Student: The target is a cyanobacterial polymerase beta nucleotidyltransferase domain-containing protein: MQDKILTIAELRELSLQLLKKIPYLKMLVLFGSRATGNTNANSDWDFAVLCDEEKYNLYVQDHPLALFAIPGILGEIFKINSDNIDIIELNHCSELIAHFVARDGKVLYENQADEFEKFK

The starting binder is a nanobody: QVQLQESGGGLVQAGDSLRLSCAASGRTISGFDMGWFRQAPGKEREFVAGINSRGNRTHYADFVKGRFTISRDNVKNTVYLQMNSLKPEDTAVYYCAAERWDYRSGTVEPESYWGQGTQVTVSS

Where do they meet?

Tutor: Mainly at the target's hydrophobic stretch from Pro64 to Ile73, flanked by Lys21, Asp62, His63, Glu76 and Asp83. All structures and binding changes here are computed predictions, not observations. Numbering is sequential along each chain. Mutated residues are the binder's, and their partners are the target's. Each round is compared with the reference, the best design so far.

Student: Round one combines Asp33Thr, Asn52Ser, Gly106Asn and Pro110Leu. Asp33 packs against Leu65 and Phe68, Pro110 against His63; Asn52 grazes Phe68, and Gly106 grazes Lys21. What's the effect on binding?

Tutor: Strongly negative, as predicted. No reliable pose emerges, and no single mutation can be blamed.

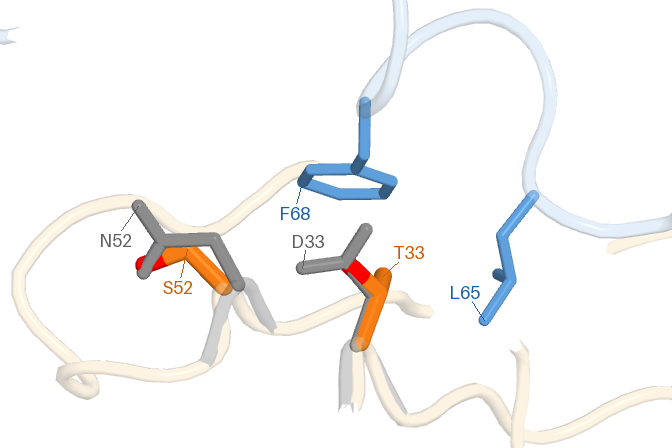
Asp33Thr and Asn52Ser, overlaid on the earlier pose near Leu65 and Phe68, with old side chains gray, new ones orange and target residues blue. In every panel, a dashed line is a polar contact in that particular model; a bond that most other predictions lack is treated as absent in the text.

Student: In CDR3, Tyr103 rests on Ala69, Gly72, Ile73 and Glu76. Does binding get worse or better with Tyr103Trp?

Tutor: Worse, the model predicts. The pose becomes uncertain; perhaps the larger ring fits this helix face poorly.

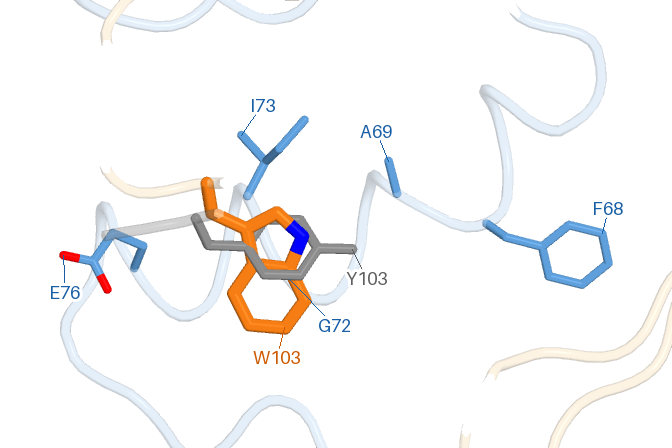
Tyr103Trp with target Ala69, Gly72, Ile73 and Glu76.

Student: Next come Arg104His, Thr107Asp, Val108Thr and Ser112Gln. Arg104 brushes Glu76, Thr107 has no steady partner, Val108 packs against Lys21, and Ser112 skims Asp62 and Pro64. True or false: binding falls below the reference's?

Tutor: True, it's predicted to bind less well. His104 hydrogen-bonds to Glu76 and Gln112 to Asp62's backbone, while Asp107 stays unengaged. Thr108 only grazes Lys20 and His63, and the binder's Arg57 leaves Pro71. Lost packing may outweigh the new bonds.

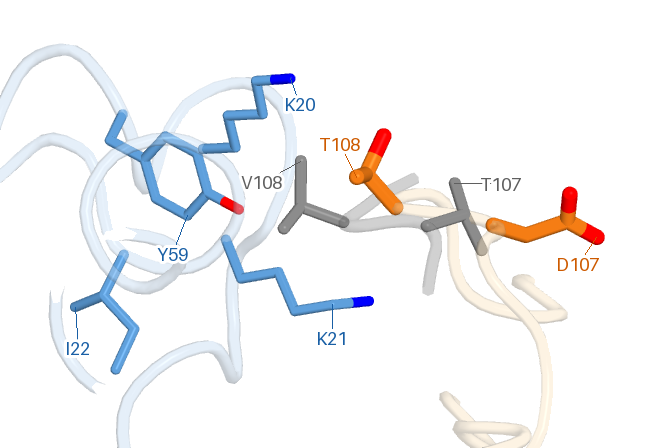
Val108Thr and Thr107Asp with target Lys20, Lys21, Ile22 and Tyr59.

Student: How's binding affected by Asp33Leu alone, where CDR1 meets Leu65 and Phe68?

Tutor: Negatively, in the prediction, with no dependable pose. Leucine seems suited to those hydrophobic neighbors, so the contacts don't explain it.

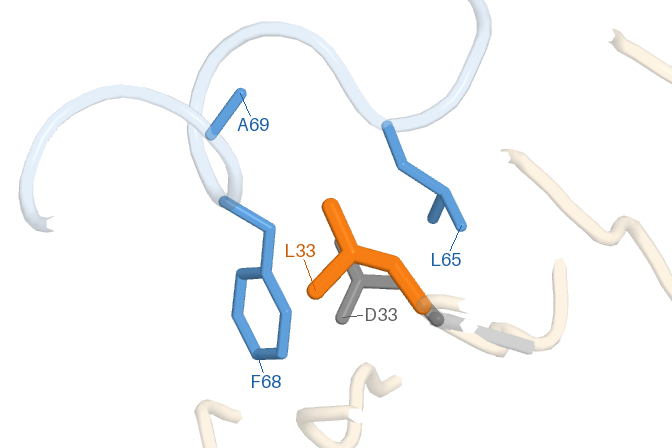
Asp33Leu with target Leu65, Phe68 and Ala69.

Student: If the reference acquires Val108Leu, beside Lys21, which way would binding move?

Tutor: Probably nowhere; the prediction stays about flat. Leucine also packs against Lys21, whose hydrocarbon stem presumably accepts either residue. The starting design remains the reference.

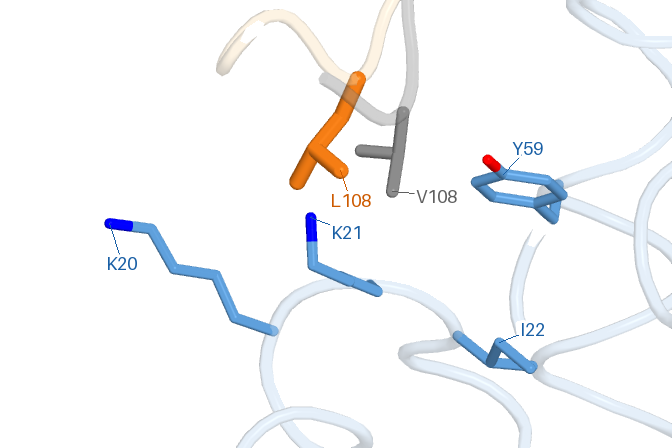
Val108Leu with target Lys20, Lys21, Ile22 and Tyr59.

Student: Take Met34Ser, Ile51Val, Tyr103Glu and Arg104Gln. Tyr103 lies on the Ile73 helix; Met34, Ile51 and Arg104 lightly touch Leu65, Phe68 and Glu76, respectively. How well does this bind?

Tutor: Far less well, by prediction, and without a credible pose. Adding negative charge near Glu76 while removing positive charge could contribute.

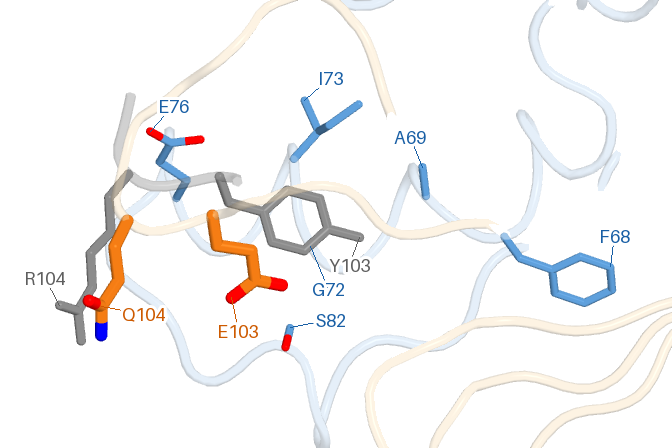
Tyr103Glu and Arg104Gln with target Ala69, Ile73 and Glu76.

Student: What's the effect of Tyr103Leu, replacing the ring against Ala69, Gly72, Ile73 and Glu76?

Tutor: Negative, says the model. The pose is unresolved. Hydrophobicity alone seems insufficient here.

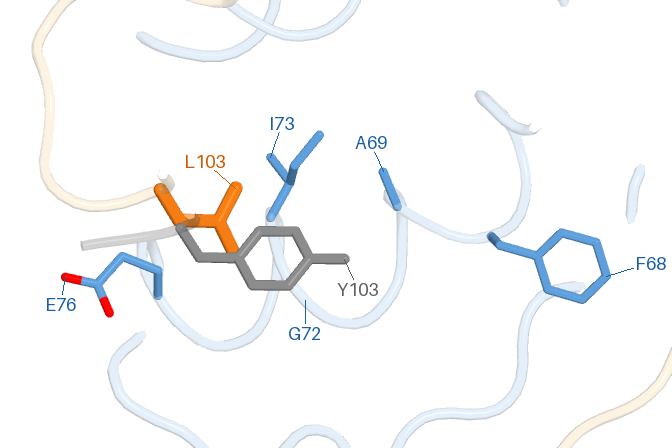
Tyr103Leu with target Ala69, Gly72, Ile73 and Glu76.

Student: Now Met34Asn, Gly35Asp, Arg54Ala and Thr107Lys. Met34 and Gly35 graze Leu65, Arg54 forms a salt bridge with Asp83, and Thr107 is free. Worse or better?

Tutor: Much worse, the model suggests, with no convincing pose. Alanine cannot keep the salt bridge, and Asp35 would put charge near hydrophobic Leu65; either might matter.

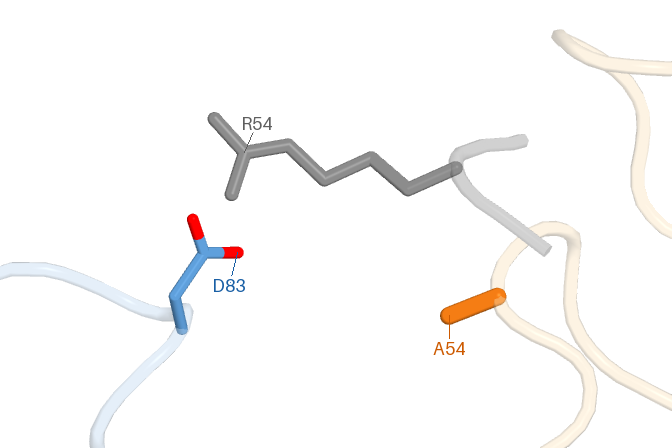
Arg54Ala with target Asp83.

Student: Consider Asp33Gln, Ile51Asp, His59Arg and Tyr103His. Asp33 and His59 pack against Phe68, which Ile51 brushes; Asp33 also meets Leu65, and Tyr103 the Ile73 helix. True or false: binding weakens?

Tutor: True, as modelled. No trustworthy pose appears. Two new charges around Phe68 may be unwelcome, though neither is tested alone.

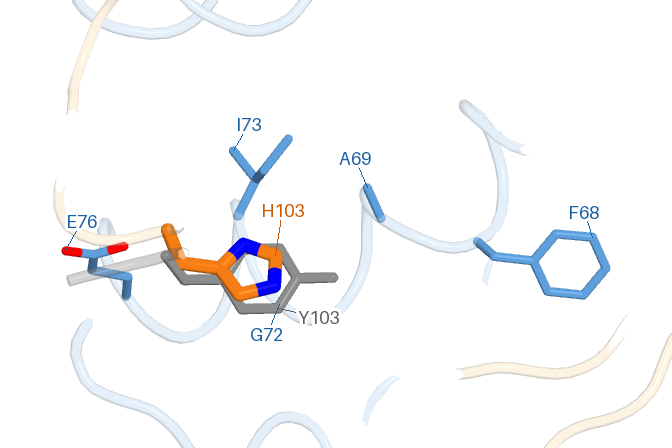
Tyr103His with target Phe68, Ala69, Ile73 and Glu76.

Student: Round ten combines Asp33Leu, Ile51Val, Arg54His and Arg57Trp. Asp33 meets Leu65 and Phe68, Ile51 grazes Phe68, and Arg54 pairs with Asp83. Arg57, in CDR2, touches Pro71 and hydrogen-bonds to the backbones of Ser82 and Ile85. How's binding affected?

Tutor: Positively, in the prediction, making this the reference. Trp57 trades those hydrogen bonds for packing against Leu67, Phe68, Pro71 and Ile87. Leu33 adds Ala69, Val51 still grazes Phe68, and His54 only brushes Ser82 and Asp83. The binder's Glu109 gains a hydrogen bond to His63. Broader hydrophobic burial plausibly helps, but the credit belongs to the set: Asp33Leu alone was unfavorable.

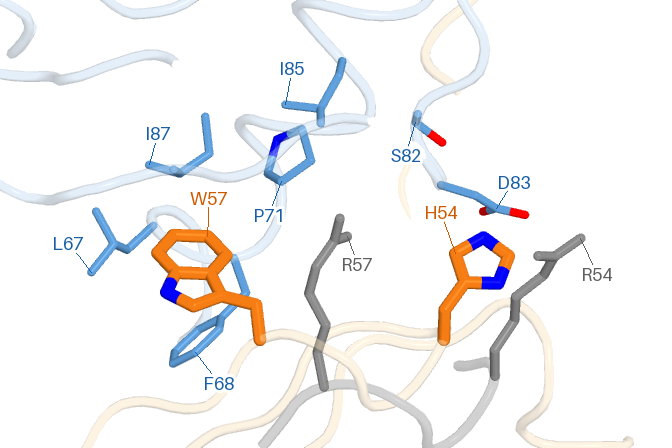
Arg57Trp and Arg54His with target Leu67, Phe68, Pro71, Asp83 and Ile87.

Student: Suppose this reference acquires Asp102Glu, Tyr103Ile, Val108Leu and Pro110Ile. Asp102 and Val108 currently lack steady partners, Tyr103 covers the Ile73 helix, and Pro110 meets His63. Which way does binding move?

Tutor: Upward, the model predicts, so all four carry forward. Ile103 packs against Lys21, Ile73 and Glu76, and its backbone hydrogen-bonds to Glu76. Glu102 grazes Glu76, Leu108 reaches Lys21, and Ile110 keeps His63. Elsewhere, the binder's Trp101 gains Tyr24 and Gly106 makes a backbone hydrogen bond to Lys21, although Glu109 loses its bond. CDR3 may be seating better as a whole.

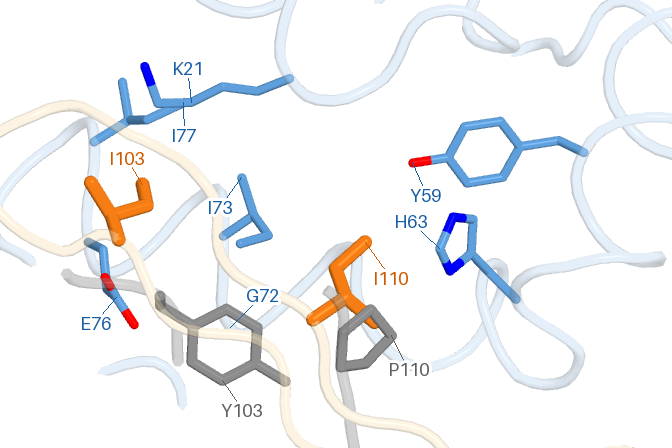
Tyr103Ile and Pro110Ile with target Lys21, His63, Ile73 and Glu76.

Student: Ile110 leans on His63. After Ile110Leu, how well does it bind?

Tutor: Far less well, as computed, with no reliable pose. Proline and beta-branched isoleucine both restrict the backbone, so leucine may leave this loop too loose.

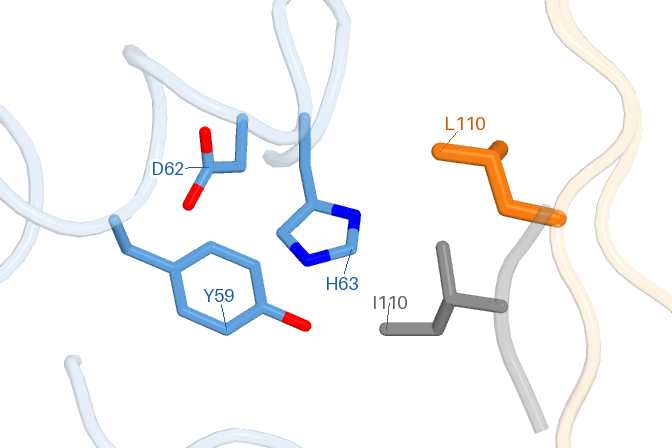
Ile110Leu with target Tyr59, Asp62 and His63.

Student: Leu108 packs against Lys21. What's the effect of Leu108Tyr?

Tutor: Sharply negative, by prediction, and the pose is uncertain. A spot that accepts valine or leucine may lack room for a ring.

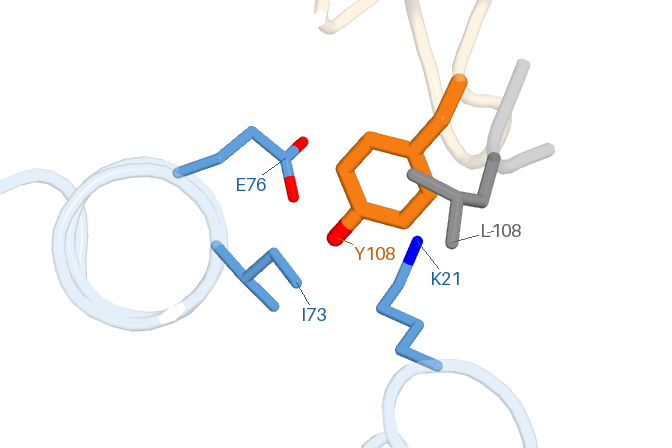
Leu108Tyr with target Lys21, Ile73 and Glu76.

Student: Next are Val51Leu, Asn56Tyr, Glu99Gln and Ile103Asp. Val51 skims Phe68, Asn56 skims Asp83, and Ile103 meets Lys21, Ile73 and Glu76. Glu99 packs against His63, Pro64 and Leu65, hydrogen-bonding to Leu65's backbone. Worse or better?

Tutor: Much worse is the prediction, with no settled pose. Asp103 could sacrifice packing and repel Glu76, but the other mutations cloud the cause.

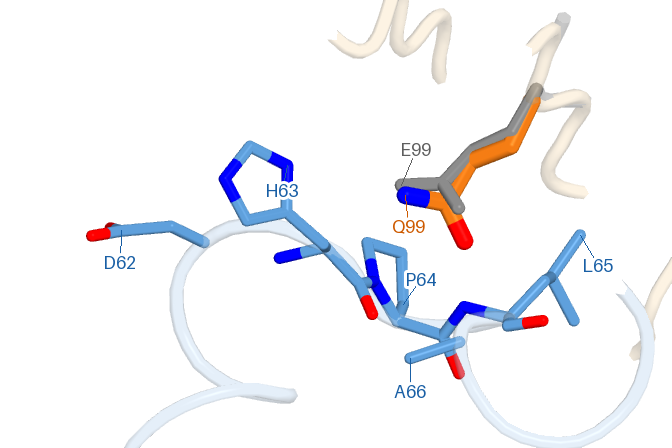
Glu99Gln, overlaid on the earlier pose near target His63, Pro64 and Leu65.

Student: Leu33 sits against Leu65, Phe68 and Ala69. True or false: with Leu33Trp, it no longer binds as well?

Tutor: True; the predicted loss is large, and no dependable pose remains. Tryptophan is probably too bulky here.

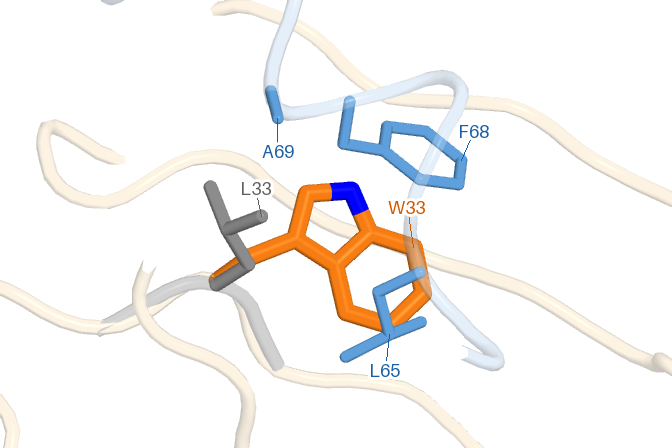
Leu33Trp, overlaid on the earlier pose near target Leu65, Phe68 and Ala69.

Student: Take Val51Ser, Asn52Tyr, Glu99Asp and Leu108Tyr. Val51 and Asn52 graze Phe68, Glu99 holds His63 through Leu65, and Leu108 meets Lys21. How's binding affected?

Tutor: Very negatively, as modelled, without a credible pose. Leu108Tyr was damaging alone, so this says little about the others.

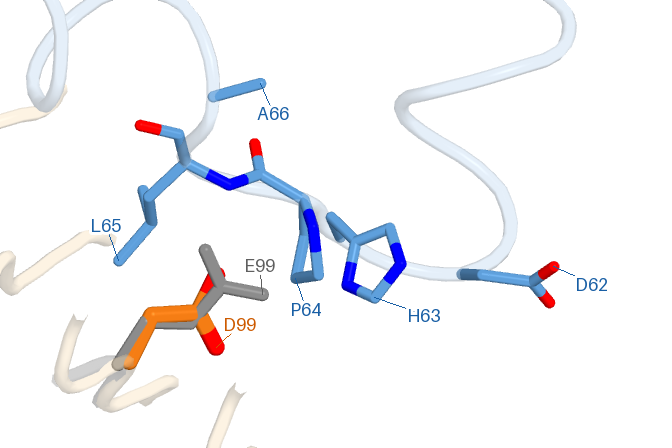
Glu99Asp, overlaid on the earlier pose near target His63, Pro64 and Leu65.

Student: Ser112 lightly touches Asp62, His63 and Pro64. If the reference acquires Ser112Gln, which way would binding move?

Tutor: Upward, the model predicts, and the mutation stays. The longer glutamine hydrogen-bonds to Asp62's backbone, as in round three. That apparently outweighs the binder's Glu99 losing its Pro64 packing and its bond to Leu65.

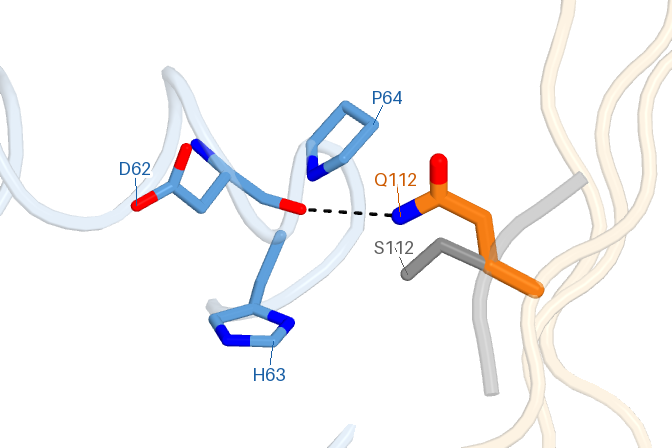
Ser112Gln with target Asp62, His63 and Pro64.

Student: Which design is best overall?

Tutor: That one, combining rounds ten, eleven and seventeen. It's predicted to bind far better than the start, with moderate confidence in the interface: QVQLQESGGGLVQAGDSLRLSCAASGRTISGFLMGWFRQAPGKEREFVAGVNSHGNWTHYADFVKGRFTISRDNVKNTVYLQMNSLKPEDTAVYYCAAERWEIRSGTLEIEQYWGQGTQVTVSS

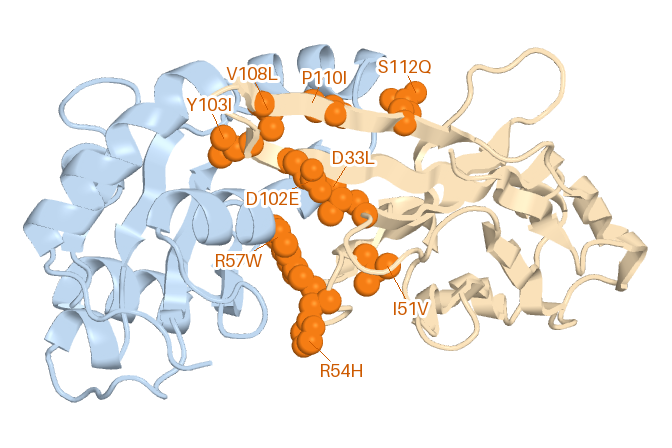
The final complex, with target pale blue, binder pale orange and mutated side chains as orange spheres.

Student: So what does this target want?

Tutor: The predictions favor hydrophobic cover for the target's Pro64 to Ile73 stretch. The binder supplies Leu33, Trp57, His59 and framework Phe47 around Phe68, Phe37 and Trp114 on Pro64, and Trp101 against Tyr24, Ala69 and Ile73. In CDR3 they favor mid-sized aliphatic side chains: Ile103 by Ile73, Leu108 on Lys21 and Ile110 on His63. At the polar edges, Gln112 reaches Asp62's backbone and His54 ends up hydrogen-bonded to Asp83, while Glu99 stays against His63 and Leu65.

They disfavor tryptophan at binder positions 33 and 103, tyrosine at 108, leucine at 110 and, less certainly, acids at 103. Most favored mutations arrive in groups, so they may help only together.